# A minibinder for the SidD carrier domain, swap by swap

The surface this binder covers is a patch of helices and adjoining loops, where hydrophobic side chains lie among serines, a threonine and aspartates. It belongs to the carrier domain of the nonribosomal peptide synthetase SidD from Aspergillus fumigatus.

Target sequence: RELSDLERRLRQAWSQTLKLQACSIRLQDNFFALGGDSLTAMKLVSVCRSQGLDLSVTSMFSNPTLSAMASVVRICD

Starting binder, 94 residues: SFEEYKRLYKKALKELMERIEKEKEKHPKLVKEARKYKEESEKILEKGPLTEESAYRLLFHFISIVFIVSKINPELIEFASELFEPLENAFREL

This is the structural model for those sequences.
């Protein structure tokens, strides 16, 4: 299926953070299974904030897939 | 406040490490790795008043321990997250 706007924006943030090509990141992929760790988790929060997205590390633990994480990320102004 | 964050951190770290130590016979390497982060946290807590930088380093260490928990026993992730959530909330308010 096509990615939502939030899913696409989050995938770009994952790509930047994990240093992976965005096209290789699928909706069912788990951030931590792709090599995410404590440093990249905190970096992702920062990258998201710079793009107007509010994400917490706590929510990443509960929602580690791209699709699940996109469902809990919020738009800041 | 930094003092509230420090208080919450000490309580959460104690509770998390007490649970992790129960795994030392089955996962001695991972428990040893978690102890390293605990020790680094204690050094920061002993040095005096927290700053934004040292509070950030404490948060990094706690998250690193949570990752170790996930390797030891994924069923403990919810427990670790419940300890971590108040810390993250307090940190975001600094």
């Amino acid at each position: 299926r096509e990615l939502s706007d939030l899913e696409r924006r989050l995938r770009q943030a994952w790509s930047q953070t994990l240093k992976l090509q965005a096209c290789s990141i699928r909706l069912q992929d788990n951030f931590f299974a792709l090599g995410g760790d404590s440093l990249t988790a905190m970096k992702l929060v920062s990258v998201c904030r710079s793009q107007g997205l509010d994400l917490s590390v706590t929510s990443m633990f509960s929602n580690p897939t791209l699709s699940a994480m996109a469902s809990v990320v919020r738009i800041c102004d | 406040s930094f003092e509230e964050y420090k208080r919450l951190y000490k309580k959460a770290l104690k509770e998390l490490m007490e649970r992790i130590e129960k795994e030392k016979e089955k996962h001695p390497k991972l428990v040893k790795e978690a102890r390293k982060y605990k020790e680094e946290s204690e050094k920061i807590l002993e040095k005096g008043p927290l700053t934004e930088e040292s509070a950030y380093r404490l948060l990094f260490h706690f998250i690193s321990i949570v990752f170790i928990v996930s390797k030891i026993n994924p069923e403990l992730i919810e427990f670790a997250s419940e300890l971590f959530e108040p810390l993250e909330n307090a940190f975001r308010e600094l």

The binder's helix 3 lies against target residues including Ser38, Met42 and Phe61, while helix 4 runs along the target's Asp54 to Thr58 and also reaches Phe61. All structures and binding outcomes here are computed, and none has been measured. Each mutant is made from and compared with the incumbent, the best design so far. Swaps are always in the binder.

## Glu88Gln

Q: Glu88 in helix 4 rests against target Ser56 and Val57, and hydrogen-bonds to the backbone of Val57 and Thr58 and to the Thr58 side chain. Would dropping Glu88Gln from the panel mean missing a better binder?

A: No, predicted binding declines sharply, and no reliable pose emerges. Backbone NH groups probably favor a charged carboxylate over a neutral amide.

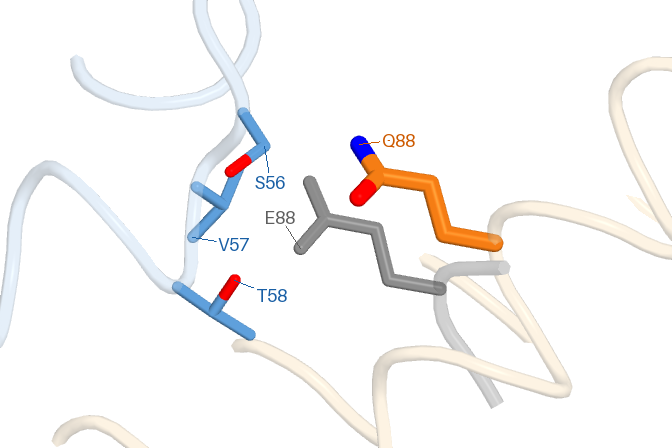
Glu88Gln beside target Ser56, Val57 and Thr58, with the old side chain gray, the new one orange and target residues blue. Dashes in these pictures mark polar contacts in a single prediction; the text counts only contacts that most of the models share.

## Ile63Arg and Phe84Gly

Q: Ile63 in helix 3 touches target Ser38, Met42 and Val57, and Phe84 in helix 4 touches Val57, Thr58 and Phe61. How does affinity change with Ile63Arg plus Phe84Gly?

A: Predicted affinity falls steeply, leaving the binder's placement uncertain. A buried charge, a cavity or both could be responsible.

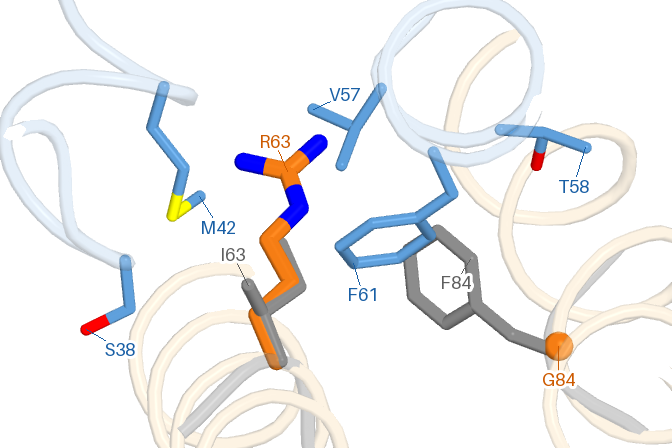
Ile63Arg and Phe84Gly laid onto the earlier pose, with target Ser38, Met42, Val57, Thr58 and Phe61.

## Glu88Asp

Q: What does Glu88Asp, which shortens the side chain bonded to target Val57 and Thr58, do to the interaction?

A: It loosens the modelled interaction, and the new contacts are uncertain. The charge is unchanged, so reach seems to matter too.

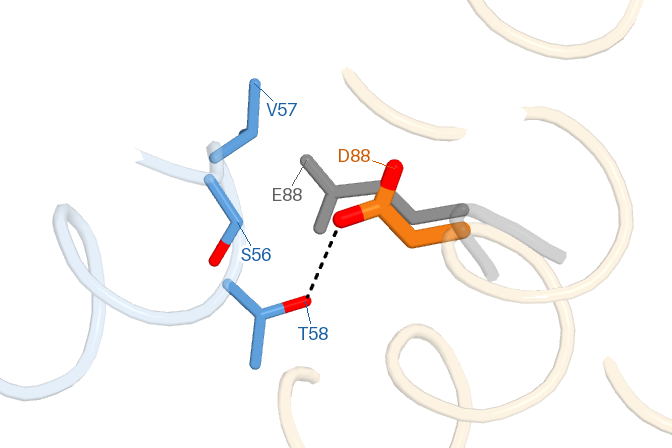
Glu88Asp with target Ser56, Val57 and Thr58.

## Val66Lys

Q: Val66 in helix 3 leans on target Phe61. Is Val66Lys likely to make the binder stickier?

A: No, it is predicted to be far less sticky, with no dependable pose. A long, charged side chain probably fits poorly where a compact hydrophobe meets the ring.

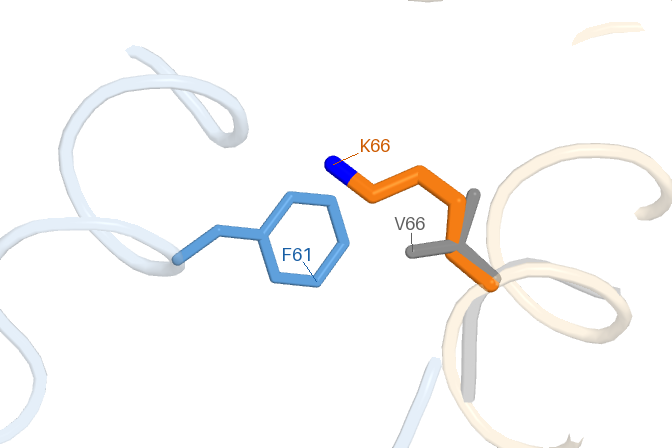
Val66Lys laid onto the earlier pose, with target Phe61.

## Glu85Pro

Q: Glu85 in helix 4 contacts target Thr58. What is the impact of Glu85Pro on binding strength?

A: Computed strength decreases, and the pose is unresolved. Proline lacks a backbone NH and may distort the helix.

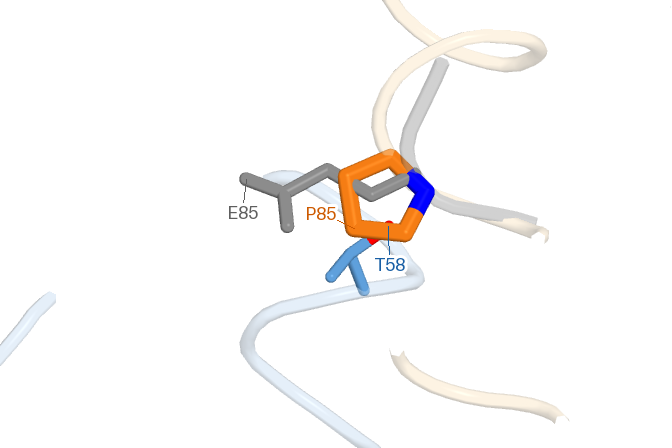
Glu85Pro laid onto the earlier pose, with target Thr58.

## Phe84Leu

Q: Phe84 sits against target Val57, Thr58 and Phe61. Would dropping Phe84Leu mean missing a better binder?

A: Yes, it is predicted to bind better and becomes the incumbent. Leu84 touches Thr58 and Phe61 but not Val57. The contacts alone don't explain the gain, though a smaller hydrophobe may fit more comfortably.

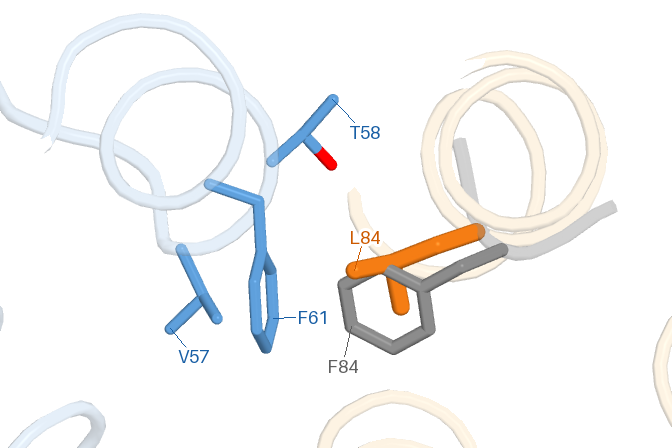
Phe84Leu with target Val57, Thr58 and Phe61.

## Ile63Asn

Q: Ile63 nestles among target Ser38, Met42 and Val57. How does affinity change with Ile63Asn?

A: Predicted affinity falls a long way, and no trustworthy pose remains. The amide probably gives up water without finding good partners in this largely nonpolar spot.

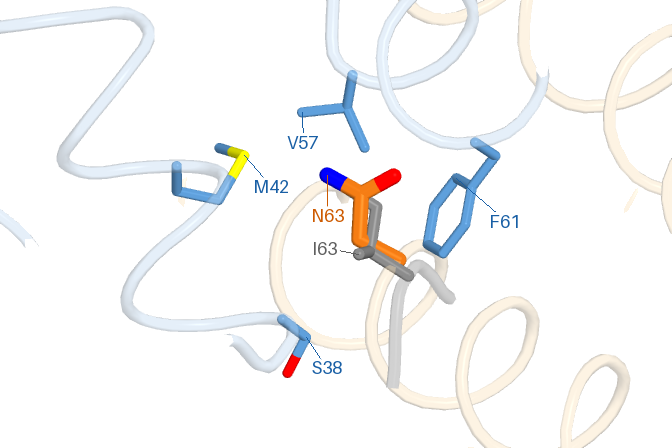
Ile63Asn with target Ser38, Met42, Val57 and Phe61.

## Leu59Phe and Phe67Met

Q: In the incumbent's helix 3, Leu59 touches target Met42, and Phe67 touches target Phe32 and Asp37. What do Leu59Phe and Phe67Met together do to the interaction?

A: They tighten the modelled interaction, and both carry forward. Phe59 stays on Met42, while Met67 keeps the old partners and adds target Ser38 and Phe61. Aromatic rings pair well with methionine sulfur, and flexible Met67 may follow the surface better, but neither swap can claim the credit alone.

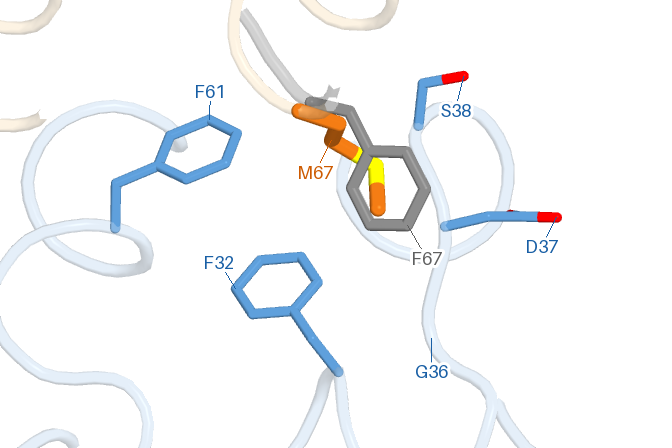
Phe67Met with target Phe32, Gly36, Asp37, Ser38 and Phe61.

## Glu88Asp in the current incumbent

Q: Glu88 still lies against target Ser56 and Val57 and bonds to Val57 and Thr58. Is Glu88Asp likely to make this incumbent stickier?

A: No, it is expected to be much less sticky. Asp88 retains the hydrogen bonds but loses the packing against Ser56 and Val57, suggesting that glutamate's extra methylene matters to the fit.

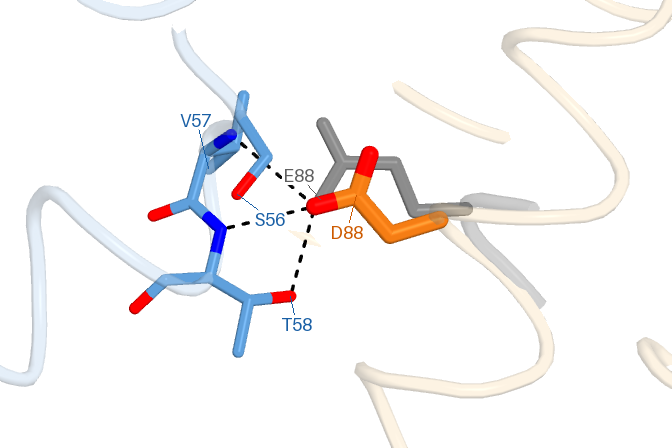
Glu88Asp beside target Ser56, Val57 and Thr58.

## Leu84Ile and Glu85Tyr

Q: Leu84 now touches target Val57, Thr58 and Phe61, and Glu85 touches Thr58. What is the impact of Leu84Ile plus Glu85Tyr on binding strength?

A: Computed strength decreases greatly, without a reliable pose. Isoleucine's branching near the backbone or tyrosine's bulk might crowd Thr58.

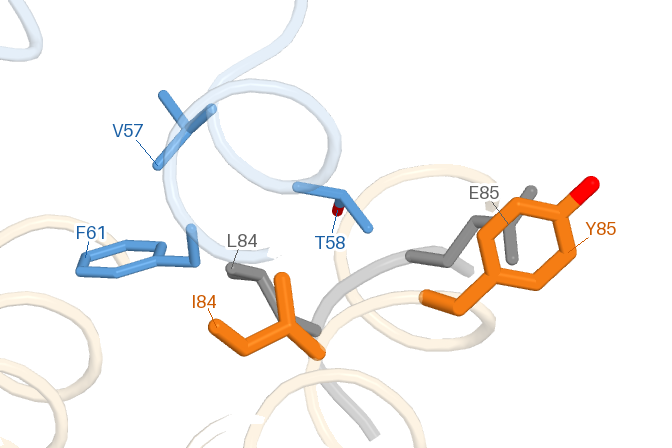
Leu84Ile and Glu85Tyr with target Val57, Thr58 and Phe61.

## Phe59Ile

Q: Phe59 covers target Met42. Would dropping Phe59Ile mean missing a better binder?

A: No, predicted binding declines. Ile59 only grazes Met42, probably for lack of reach. Elsewhere, binder Met67 loses target Asp37 and binder Ile77 loses target Phe61, hinting at a shift in the interface.

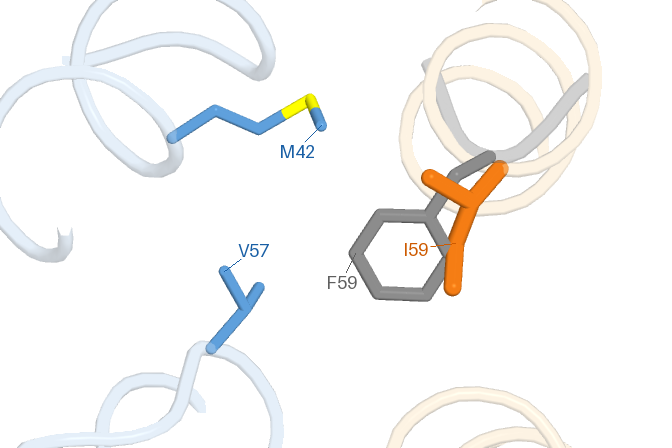
Phe59Ile with target Met42 and Val57.

## Ile77Val and Glu88Ser

Q: Ile77 in helix 4 meets target Phe61, while Glu88 holds target Ser56 to Thr58. How does affinity change with Ile77Val plus Glu88Ser?

A: Predicted affinity falls sharply, and the contacts cannot be assigned. Losing the carboxylate is a plausible cause given Glu88Gln, although the smaller valine may contribute.

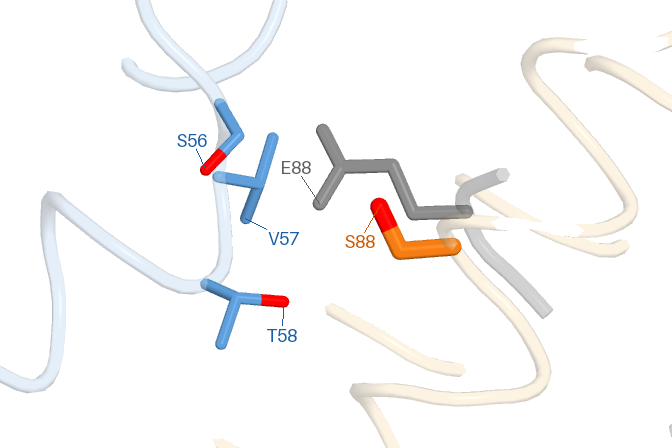
Glu88Ser with target Ser56, Val57 and Thr58.

## Ser64Ala and Glu85Lys

Q: Ser64 in helix 3 hydrogen-bonds to target Ser38, and Glu85 rests on target Thr58. What do Ser64Ala and Glu85Lys do to the interaction?

A: They greatly loosen the modelled interaction. Ala64 hardly reaches Ser38, and Lys85 only brushes Thr58. The missing hydroxyl, the lost packing or the reversed charge could each matter.

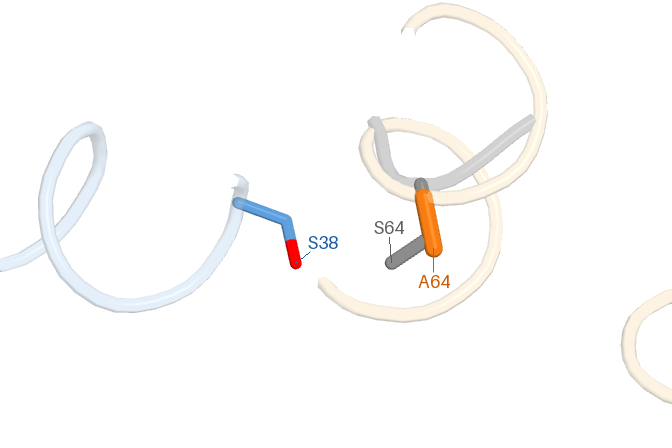
Ser64Ala with target Ser38.

## Val66Trp and Leu84Gln

Q: Val66 and Leu84 both touch target Phe61, and Leu84 also meets Val57 and Thr58. Is Val66Trp plus Leu84Gln likely to make the binder stickier?

A: No, the prediction is far less sticky, with no settled pose. Tryptophan may be too large, or glutamine too polar, for the space around Phe61.

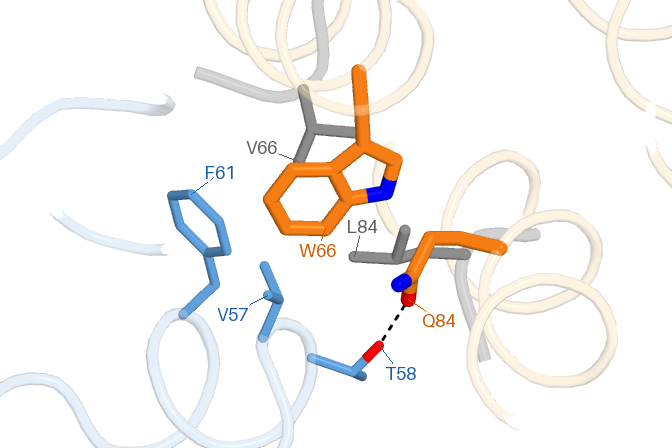
Val66Trp and Leu84Gln with target Val57, Thr58 and Phe61.

## Glu88Tyr

Q: Glu88 accepts hydrogen bonds from target Val57 and Thr58. What is the impact of Glu88Tyr on binding strength?

A: Computed strength decreases steeply, and the pose is in doubt. A bulky, neutral phenol presumably cannot reproduce the carboxylate's bonding.

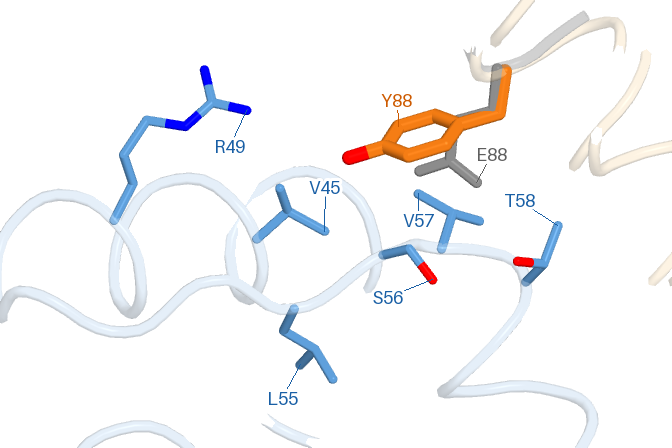
Glu88Tyr with target Val45, Arg49 and Leu55 to Thr58.

## Ile63Tyr

Q: Ile63 now contacts target Ser38, Met42, Val57 and Phe61. Would dropping Ile63Tyr mean missing a better binder?

A: No, predicted binding declines severely, with no credible placement. The site seems too confined for a large ring with a polar tip.

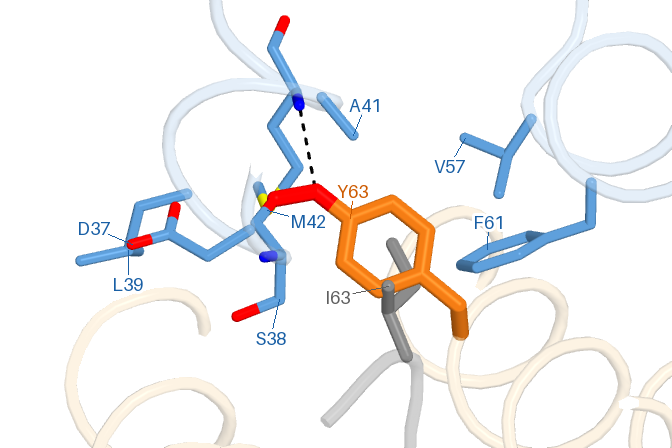
Ile63Tyr among target residues including Ser38, Met42, Val57 and Phe61.

## Ile77Phe and Ser81Lys

Q: In helix 4, Ile77 touches target Phe61, while Ser81 skims target Thr58, Phe61 and Ser62. How does affinity change with Ile77Phe plus Ser81Lys?

A: Predicted affinity rises greatly, and both swaps are kept. Phe77 stays against Phe61, while Lys81 lies along that ring and hydrogen-bonds to Ser62. Binder Leu84 loses target Val57. Aromatic packing and lysine's longer reach may both help, but their shares are unknown.

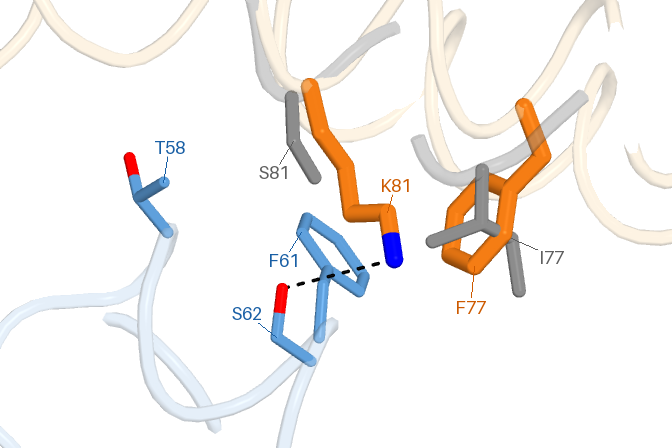
Ile77Phe and Ser81Lys with target Thr58, Phe61 and Ser62.

## What the target wants from a binder

The best design overall carries Leu59Phe, Phe67Met, Ile77Phe, Ser81Lys and Phe84Leu, and is predicted to bind far better than the start.

Final sequence: SFEEYKRLYKKALKELMERIEKEKEKHPKLVKEARKYKEESEKILEKGPLTEESAYRLFFHFISIVMIVSKINPELFEFAKELLEPLENAFREL

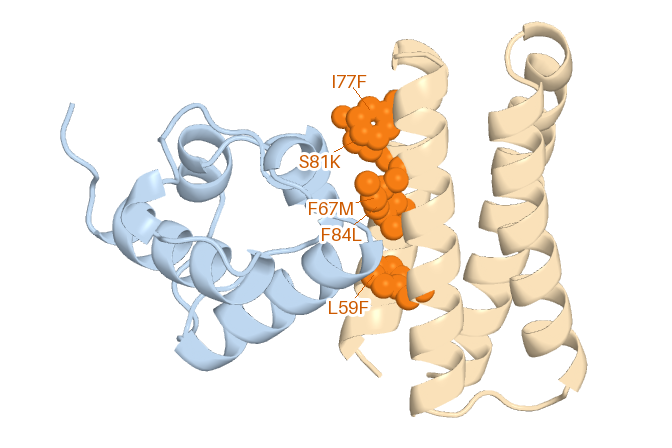
The final complex, with the target pale blue, the binder pale orange and side chains that differ from the start as orange spheres.

The predictions favor glutamate at binder position 88, with the charge and length to engage target Ser56 to Thr58. They also favor compact, nonpolar Ile63 and Val66, which join binder Met67, Phe77, Lys81 and Leu84 around target Phe61. Lys81 adds a polar tip for target Ser62, and at position 59 phenylalanine is preferred to isoleucine against target Met42.

The favored design also retains Ser64 bonded to target Ser38 and Glu85 against target Thr58. Its Tyr56 and Phe60 cover target Met42, and its Arg92 forms a salt bridge with target Asp54, though no swap tests these three.

The predictions argue against shortening or neutralizing Glu88, putting polar or bulky residues at 63, placing lysine at 66 and introducing proline at 85.